The target was RelE, an addiction module toxin from a Planctomycetota bacterium, and the binder was a nanobody of 125 residues.

Target sequence: MRFIEAAPFSRKRPSLMTDDELQALLRHLAEHPQSGDAIPGTGGFRKIRWANSQRKKGKRSGSRTIYLFVSLVDTIHLLTIYDHEDKDDLTSAEKRELATIAKDLKALAKQKGKTP

Starting nanobody: DVQLVESGGGLVQPGGSLRLSCAASGRTESAKLWGWFRQAPGKEREFVVAISGGGGPDDAVSLEGRFTISRDNAKNTVYLQINSLRPEDTAVYYCASSPDYGLLSLLDPRDMHYWGQGTLVTVSS

The predicted pose of the binder on its target:
Amino acid sequence: MRFIEAAPFSRKRPSLMTDDELQALLRHLAEHPQSGDAIPGTGGFRKIRWANSQRKKGKRSGSRTIYLFVSLVDTIHLLTIYDHEDKDDLTSAEKRELATIAKDLKALAKQKGKTP
Amino acid sequence: DVQLVESGGGLVQPGGSLRLSCAASGRTESAKLWGWFRQAPGKEREFVVAISGGGGPDDAVSLEGRFTISRDNAKNTVYLQINSLRPEDTAVYYCASSPDYGLLSLLDPRDMHYWGQGTLVTVSS
């Protein structure tokens, strides 16, 4: 399993989860890549909640990670992360953006899969 | 690798409209995001509007409905239309792009890789 972090994920992640919690999330996704909730209309993006009680004495209910599993190349793209209190459900425009991104990433994977 | 040049700023009356242009050059095919940000005196740079590299106007996310973004692929140019201008819109407006994907509603200036020099918009009272 390969993990690719988009810039927004890499920038926001340290304020929302520790390095140890990230490694736990990555191990979980490596074993259960489809465990996140599918986001309708996005071409396969999923949302996974990852609570961190060590960081916030029970105050934070957790983060939300938006990711795409591309099975053809055994790759998870970690697109972004946010505090669930800071964002409601995705808008229709955001879902369309994610669908465009998913299509682009799947097309890139097909090219890599055909090229040794 | 991407160079951005803004134009179209100037002095406008309240209630007026203005169209800013951002001419892009270099390896623009790698851009996944295009956006406009602004910085008023004494304030941090803030998000105005953004669009994905393949998206149309209906796929944009904006600070308010009076801001719209569009692209002209033939001219390699991104536009910002500002309607119903108000004095608080006075700011330097910056065009930006990124080769990385991101969720438009959560964009931060730190997620953008390439920036223009900015163009000043002044809304008189």
């Amino acid at each position: 399993m390969r993990f690719i972090e988009a810039a927004p994920f890499s920038r926001k992640r340290p304020s929302l989860m520790t390095d140890d919690e990230l490694q736990a999330l990555l191990r979980h996704l490596a074993e259960h890549p489809q465990s996140g909730d599918a986001i309708p209309g996005t071409g396969g993006f999923r949302k996974i909640r990852w609570a961190n009680s060590q960081r916030k004495k029970g105050k934070r209910s957790g983060s939300r990670t938006i990711y795409l599993f591309v099975s053809l190349v055994d790759t998870i793209h970690l697109l972004t992360i946010y505090d669930h209190e800071d964002k409601d459900d995705l808008t229709s425009a955001e879902k369309r953006e994610l669908a465009t991104i998913a299509k682009d990433l799947k097309a890139l994977a097909k090219q890599k899969g055909k090229t040794p | 690798d991407v160079q951005l040049v803004e134009s179209g700023g100037g002095l406008v009356q309240p209630g007026g409209s203005l169209r800013l242009s951002c001419a892009a050059s270099g390896r623009t095919e790698s851009a996944k995001l295009w956006g406009w940000f602004r910085q008023a005196p004494g304030k941090e740079r803030e998000f105005v509007v953004a669009i994905s590299g393949g998206g149309g106007p209906d796929d944009a996310v904006s600070l308010e409905g009076r801001f719209t973004i569009s692209r002209d692929n033939a001219k390699n140019t991104v536009y910002l239309q500002i309607n119903s201008l108000r004095p608080e819109d006075t700011a330097v407006y910056y065009c930006a792009s990124s080769p990385d994907y991101g969720l438009l509603s959560l964009l931060d200036p730190r997620d953008m890789h390439y920036w223009g020099q900015g163009t000043l918009v002044t809304v008189s009272s």

The site included a helical stretch of the target bearing A7, P8, R11 and K12, the strand residues L79 and T80, and a helical surface running from E94 to L108. The starting nanobody met it mainly through CDR3. Residues are numbered sequentially along each chain, without an antibody numbering scheme.

All structures were modelled, and every statement about binding is a prediction from those models, not a measurement. Each round changed the parent sequence, meaning the best design so far, and was judged against it.

## Round 1: L103W

L103W probably made a much worse binder. In the parent sequence, this CDR3 leucine lay against the target's T80, K87, L90 and E94. With tryptophan, the nanobody could not be placed reliably on the target. The rigid double ring may have been too bulky for the space, though no dependable structure was available to show it. The leucine stayed.

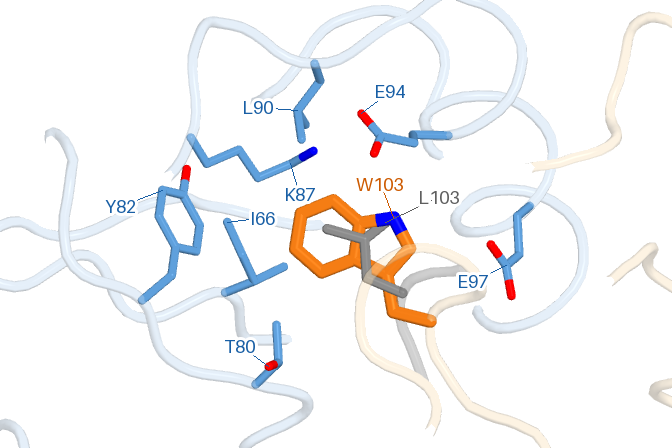
L103W is shown near target T80, K87, L90 and E94, with the old side chain gray, the new one orange and the target's residues blue. In every panel, a dashed line is a polar contact in that particular model; the description keeps to bonds found in a majority of the models.

## Round 2: D100S

Bearing D100S in CDR3, the nanobody was predicted to bind more strongly. The aspartate had only rested against the target's A7, whereas serine kept that contact and added a hydrogen bond to the A7 backbone. A small, neutral hydroxyl can donate a hydrogen bond as well as accept one, and plausibly suited this spot better than a carboxylate.

Other contacts shifted too. Binder S105 gained hydrogen bonds to target E97, binder L103 traded target T80 and L90 for E97, and binder D59 left target R96. D100S entered the parent sequence.

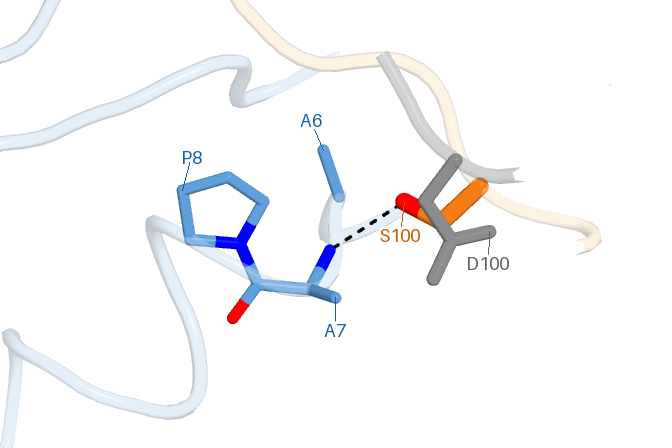
D100S is shown beside target A6, A7 and P8.

## Round 3: S100M and D111S

The variant carrying S100M and D111S had far lower predicted affinity, and its position on the target became uncertain. Methionine removed the hydroxyl that had bonded to the backbone of target A7. Serine at binder position 111 removed an aspartate that had touched target P8 and formed a salt bridge with R11. Either loss could have been damaging, and the round could not separate them. Both changes were discarded.

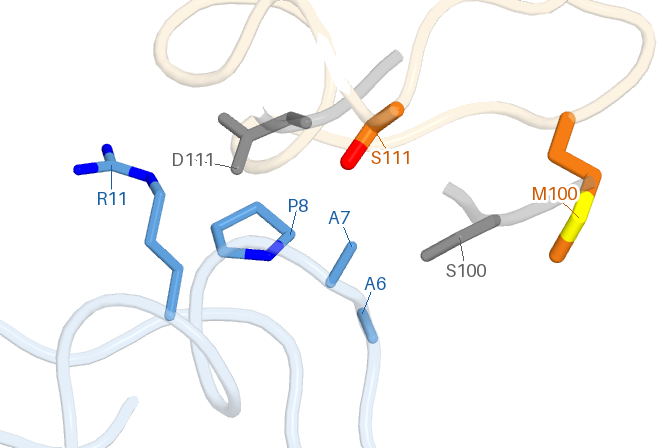
S100M and D111S are shown with target A6, A7, P8 and R11.

## Round 4: G102S and L104Y

As a result of G102S and L104Y, both in CDR3, predicted affinity fell. The glycine had only grazed the target's P8, L79 and I101, while serine settled against P8. Tyrosine kept the leucine's backbone hydrogen bond to target E97 and also leaned on that residue.

Next door, binder S105 exchanged its hydrogen bonds to target E97 for one to E94, and binder D111 gained packing against target R11. These contacts did not clearly explain the decline, and neither change was kept.

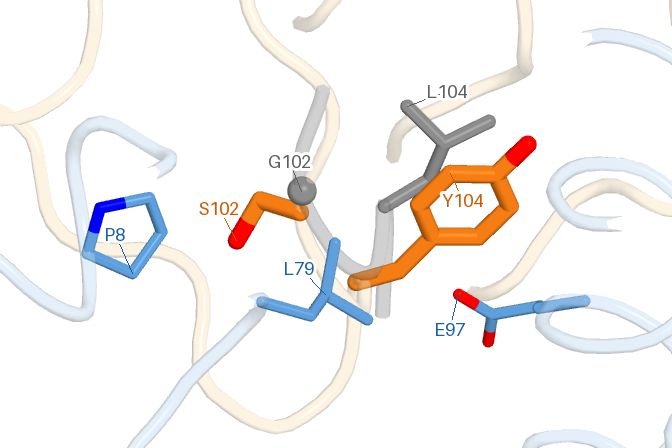
G102S and L104Y are shown with target P8, L79 and E97.

## Round 5: Y101H

Swapped into the parent sequence, Y101H left predicted binding about the same. The CDR3 tyrosine had lain along the target's I101, D104 and L105 and made a hydrogen bond to D104. Histidine reproduced all of this, presumably because it also combines a flat ring with a polar group. With no gain, the tyrosine was retained.

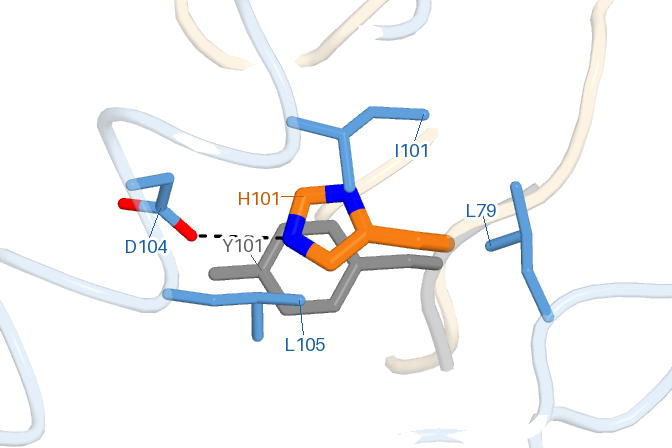
Y101H is shown against target L79, I101, D104 and L105.

## Round 6: L106D and D108H

L106D with D108H probably made a better binder. The leucine at CDR3 position 106 had rested against target K87. The aspartate instead formed a salt bridge with target K12, a hydrogen bond to T80 and a backbone hydrogen bond to R11. At binder position 108, histidine lay against target R11 much as aspartate had.

Elsewhere, K32 in the binder's CDR1 gained a salt bridge with target D104, and binder L104 settled against target E97. Binder S105 switched its hydrogen bonding from target E97 to E94, and binder S100 lost its packing against target A7. An acid beside a basic patch was an appealing explanation for the gain, but neither change was tested alone. Both were carried forward.

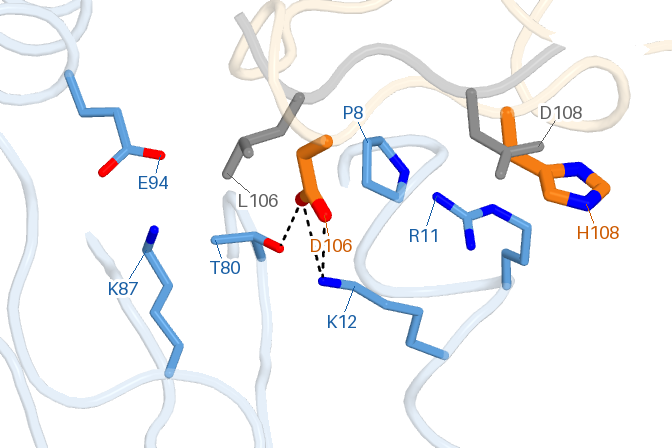
L106D and D108H are shown among target P8, R11, K12, T80, K87 and E94.

## Round 7: G53F

With G53F in CDR2, the nanobody was expected to bind more tightly. The glycine had made no lasting contact, while phenylalanine reached the target's T100, I101 and D104. Its ring probably helped by covering more of the helix, including the hydrophobic I101, next to the surface already held by binder Y101. G53F joined the parent sequence.

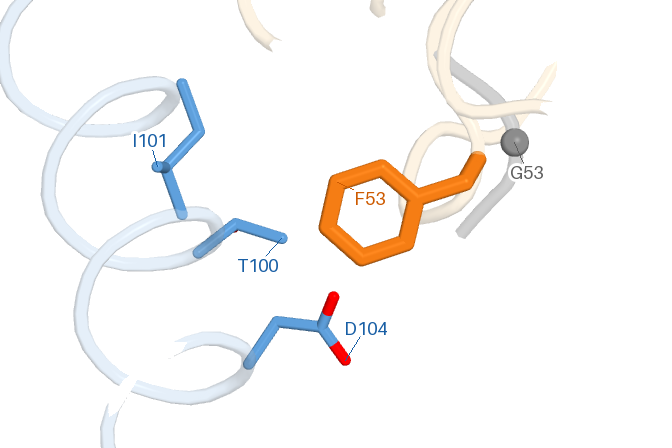
G53F is shown against target T100, I101 and D104.

## Round 8: R110E

The R110E variant had a predicted affinity similar to that of the parent sequence. This CDR3 arginine lay against the target's R11, bringing like charges close together. Glutamate removed that apparent repulsion and still touched R11, but formed no salt bridge with it. The charge pairing seemed to matter little here, and the change was not adopted.

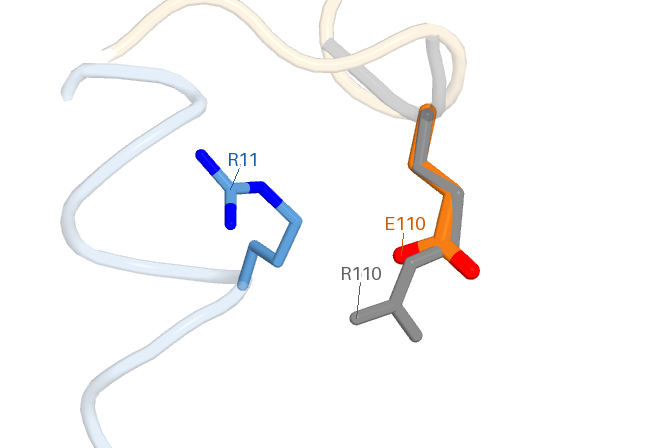
R110E is shown next to target R11.

## Round 9: A31V and S52N

With A31V in CDR1 and S52N in CDR2, predicted affinity was neither gained nor lost. Neither original residue had a persistent contact with the target. Valine made none either, and asparagine only brushed target E97. Both positions were probably too peripheral for such modest changes to matter, and the parent sequence stood.

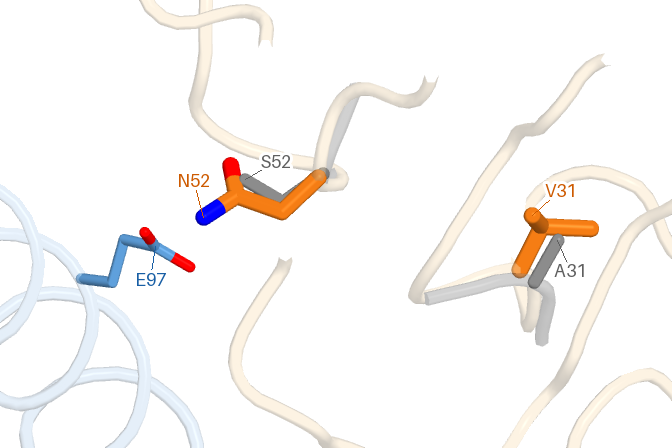
A31V and S52N are shown with target E97.

## Round 10: Y101L

Introduced into the parent sequence, Y101L severely impaired predicted binding. Leucine kept the tyrosine's hydrophobic contacts with target I101 and L105 but lost both the packing and the hydrogen bond with D104. Binder K32 also lost its salt bridge to target D104, and binder F53 came away from target T100 and I101. A purely nonpolar side chain apparently could not hold this group of contacts together, so Y101L was rejected.

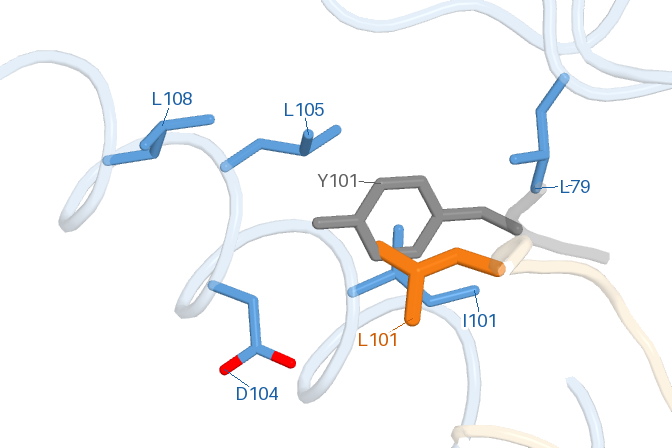
Y101L is shown with target L79, I101, D104, L105 and L108.

## Round 11: Y101W

Y101W probably gave a much weaker binder. Tryptophan still covered the target's I101, D104 and L105, but made no hydrogen bond to D104. The same contacts of binder K32 and F53 disappeared as with leucine.

An aromatic ring alone was therefore not enough. Tyrosine and histidine both bonded to target D104, whereas leucine and tryptophan did not, which suggested that a well-placed polar group was the key, although shape may also have counted. The tyrosine stayed.

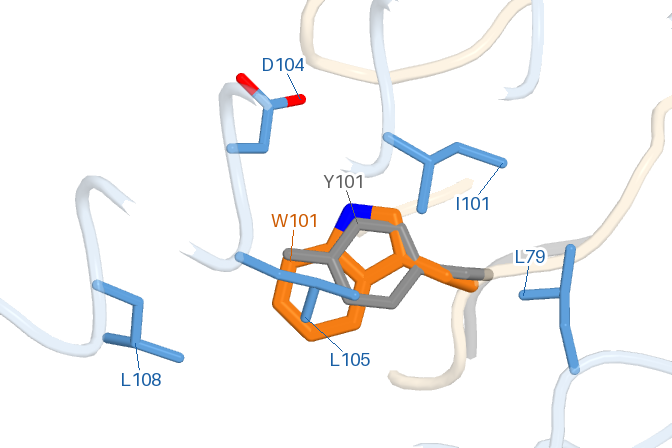
Y101W is shown with target L79, I101, D104, L105 and L108.

## Round 12: R110L

Bearing R110L, the nanobody was predicted to bind with essentially unchanged strength. Leucine lay against target R11 as arginine had, without the positive charge. As with glutamate, relieving the like-charge pairing brought no benefit, and the change was set aside.

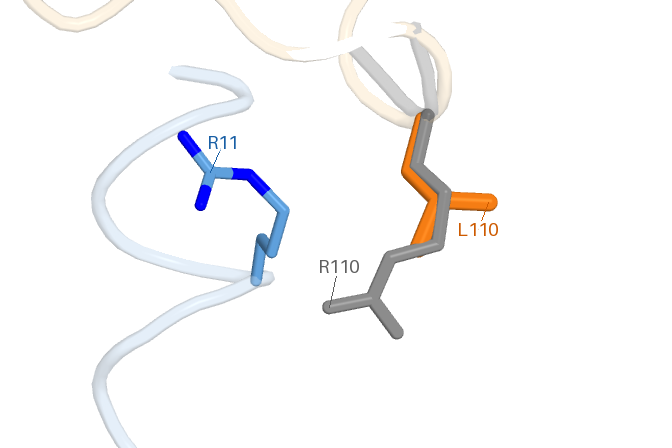
R110L is shown next to target R11.

## Round 13: D111K

The D111K variant had far lower predicted affinity, and no trustworthy bound arrangement emerged. The CDR3 aspartate had nestled against the target's A7, P8 and R11 and formed a salt bridge with R11. Lysine put a longer, positive side chain in its place, probably turning attraction into repulsion. Round 3 had also removed this acid, albeit alongside another change, and had fared similarly. The aspartate was kept.

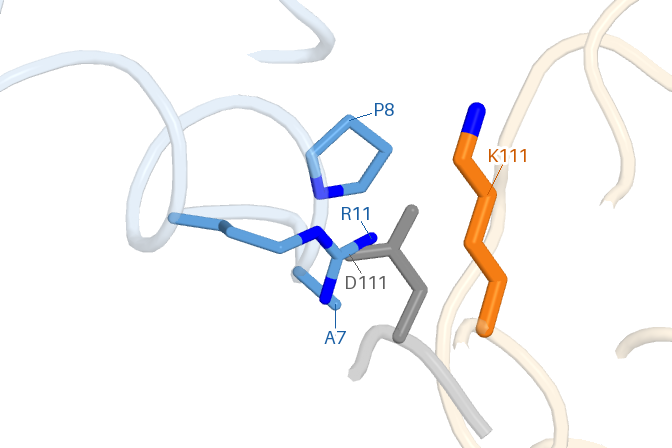
D111K is shown with target A7, P8 and R11.

## Round 14: G102V

G102V brought no real gain or loss in predicted affinity. Valine rested against target P8, where glycine had made only glancing contacts with P8, L79, E97 and I101. Binder D58 gained a salt bridge to target R96 and binder S105 gained packing against target E94, while binder L103 and D111 lost packing against target E94 and R11, respectively.

These shifts may have offset one another. The room for a small side chain hinted that L104Y was the costlier change in round 4, but did not prove it. The glycine remained.

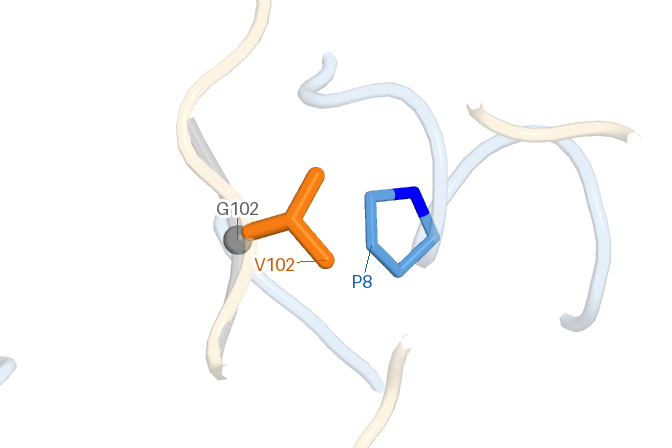
G102V is shown beside target P8.

## Round 15: R110G

Placed in the parent sequence, R110G did not appreciably alter predicted binding. Glycine gave up the arginine's contact with target R11 altogether. Since positive, negative, hydrophobic and absent side chains all fared alike, binder position 110 appeared to contribute little despite its place at the interface. The change was not taken up.

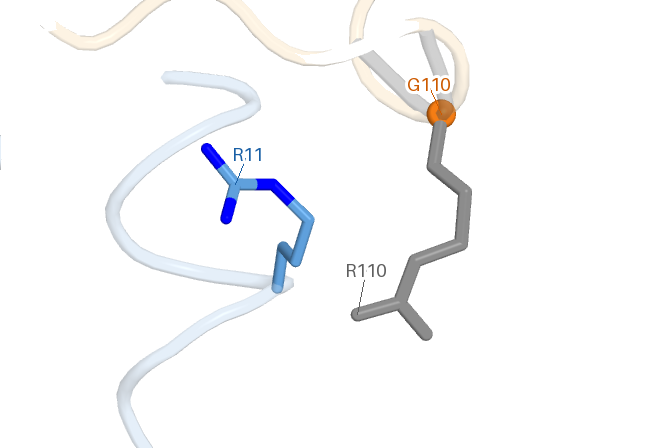
R110G is shown near target R11.

## What the target wanted

The best design was the one from round 7, carrying G53F, D100S, L106D and D108H. It had a confidently modelled interface and was predicted to bind far better than the starting nanobody.

Final nanobody: DVQLVESGGGLVQPGGSLRLSCAASGRTESAKLWGWFRQAPGKEREFVVAISFGGGPDDAVSLEGRFTISRDNAKNTVYLQINSLRPEDTAVYYCASSPSYGLLSDLHPRDMHYWGQGTLVTVSS

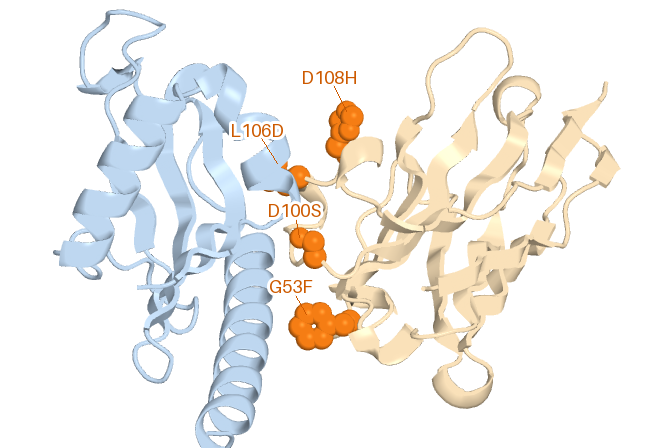
The whole final complex is shown with the target pale blue, the binder pale orange and the side chains that differ from the start as orange spheres.

Around the target's A7 to K12, the predictions favored small polar and acidic partners. These were binder S100 for the A7 backbone, D111 for R11, and D106 for K12 and T80, although D106 was only tested together with H108.

Along the target's I101, D104 and L105, they favored tyrosine or histidine at binder position 101, covering the hydrophobic residues while hydrogen bonding to D104. Binder F53 extended that cover, and K32 supplied a complementary charge. Binder L103, L104 and S105 held the neighboring stretch around target E94 and E97.

The predictions argued against tryptophan at binder position 103, leucine or tryptophan at 101, lysine at 111, and the pairs S100M with D111S and G102S with L104Y. They offered no reward for the changes tried at position 110, for valine at 102, or for A31V with S52N.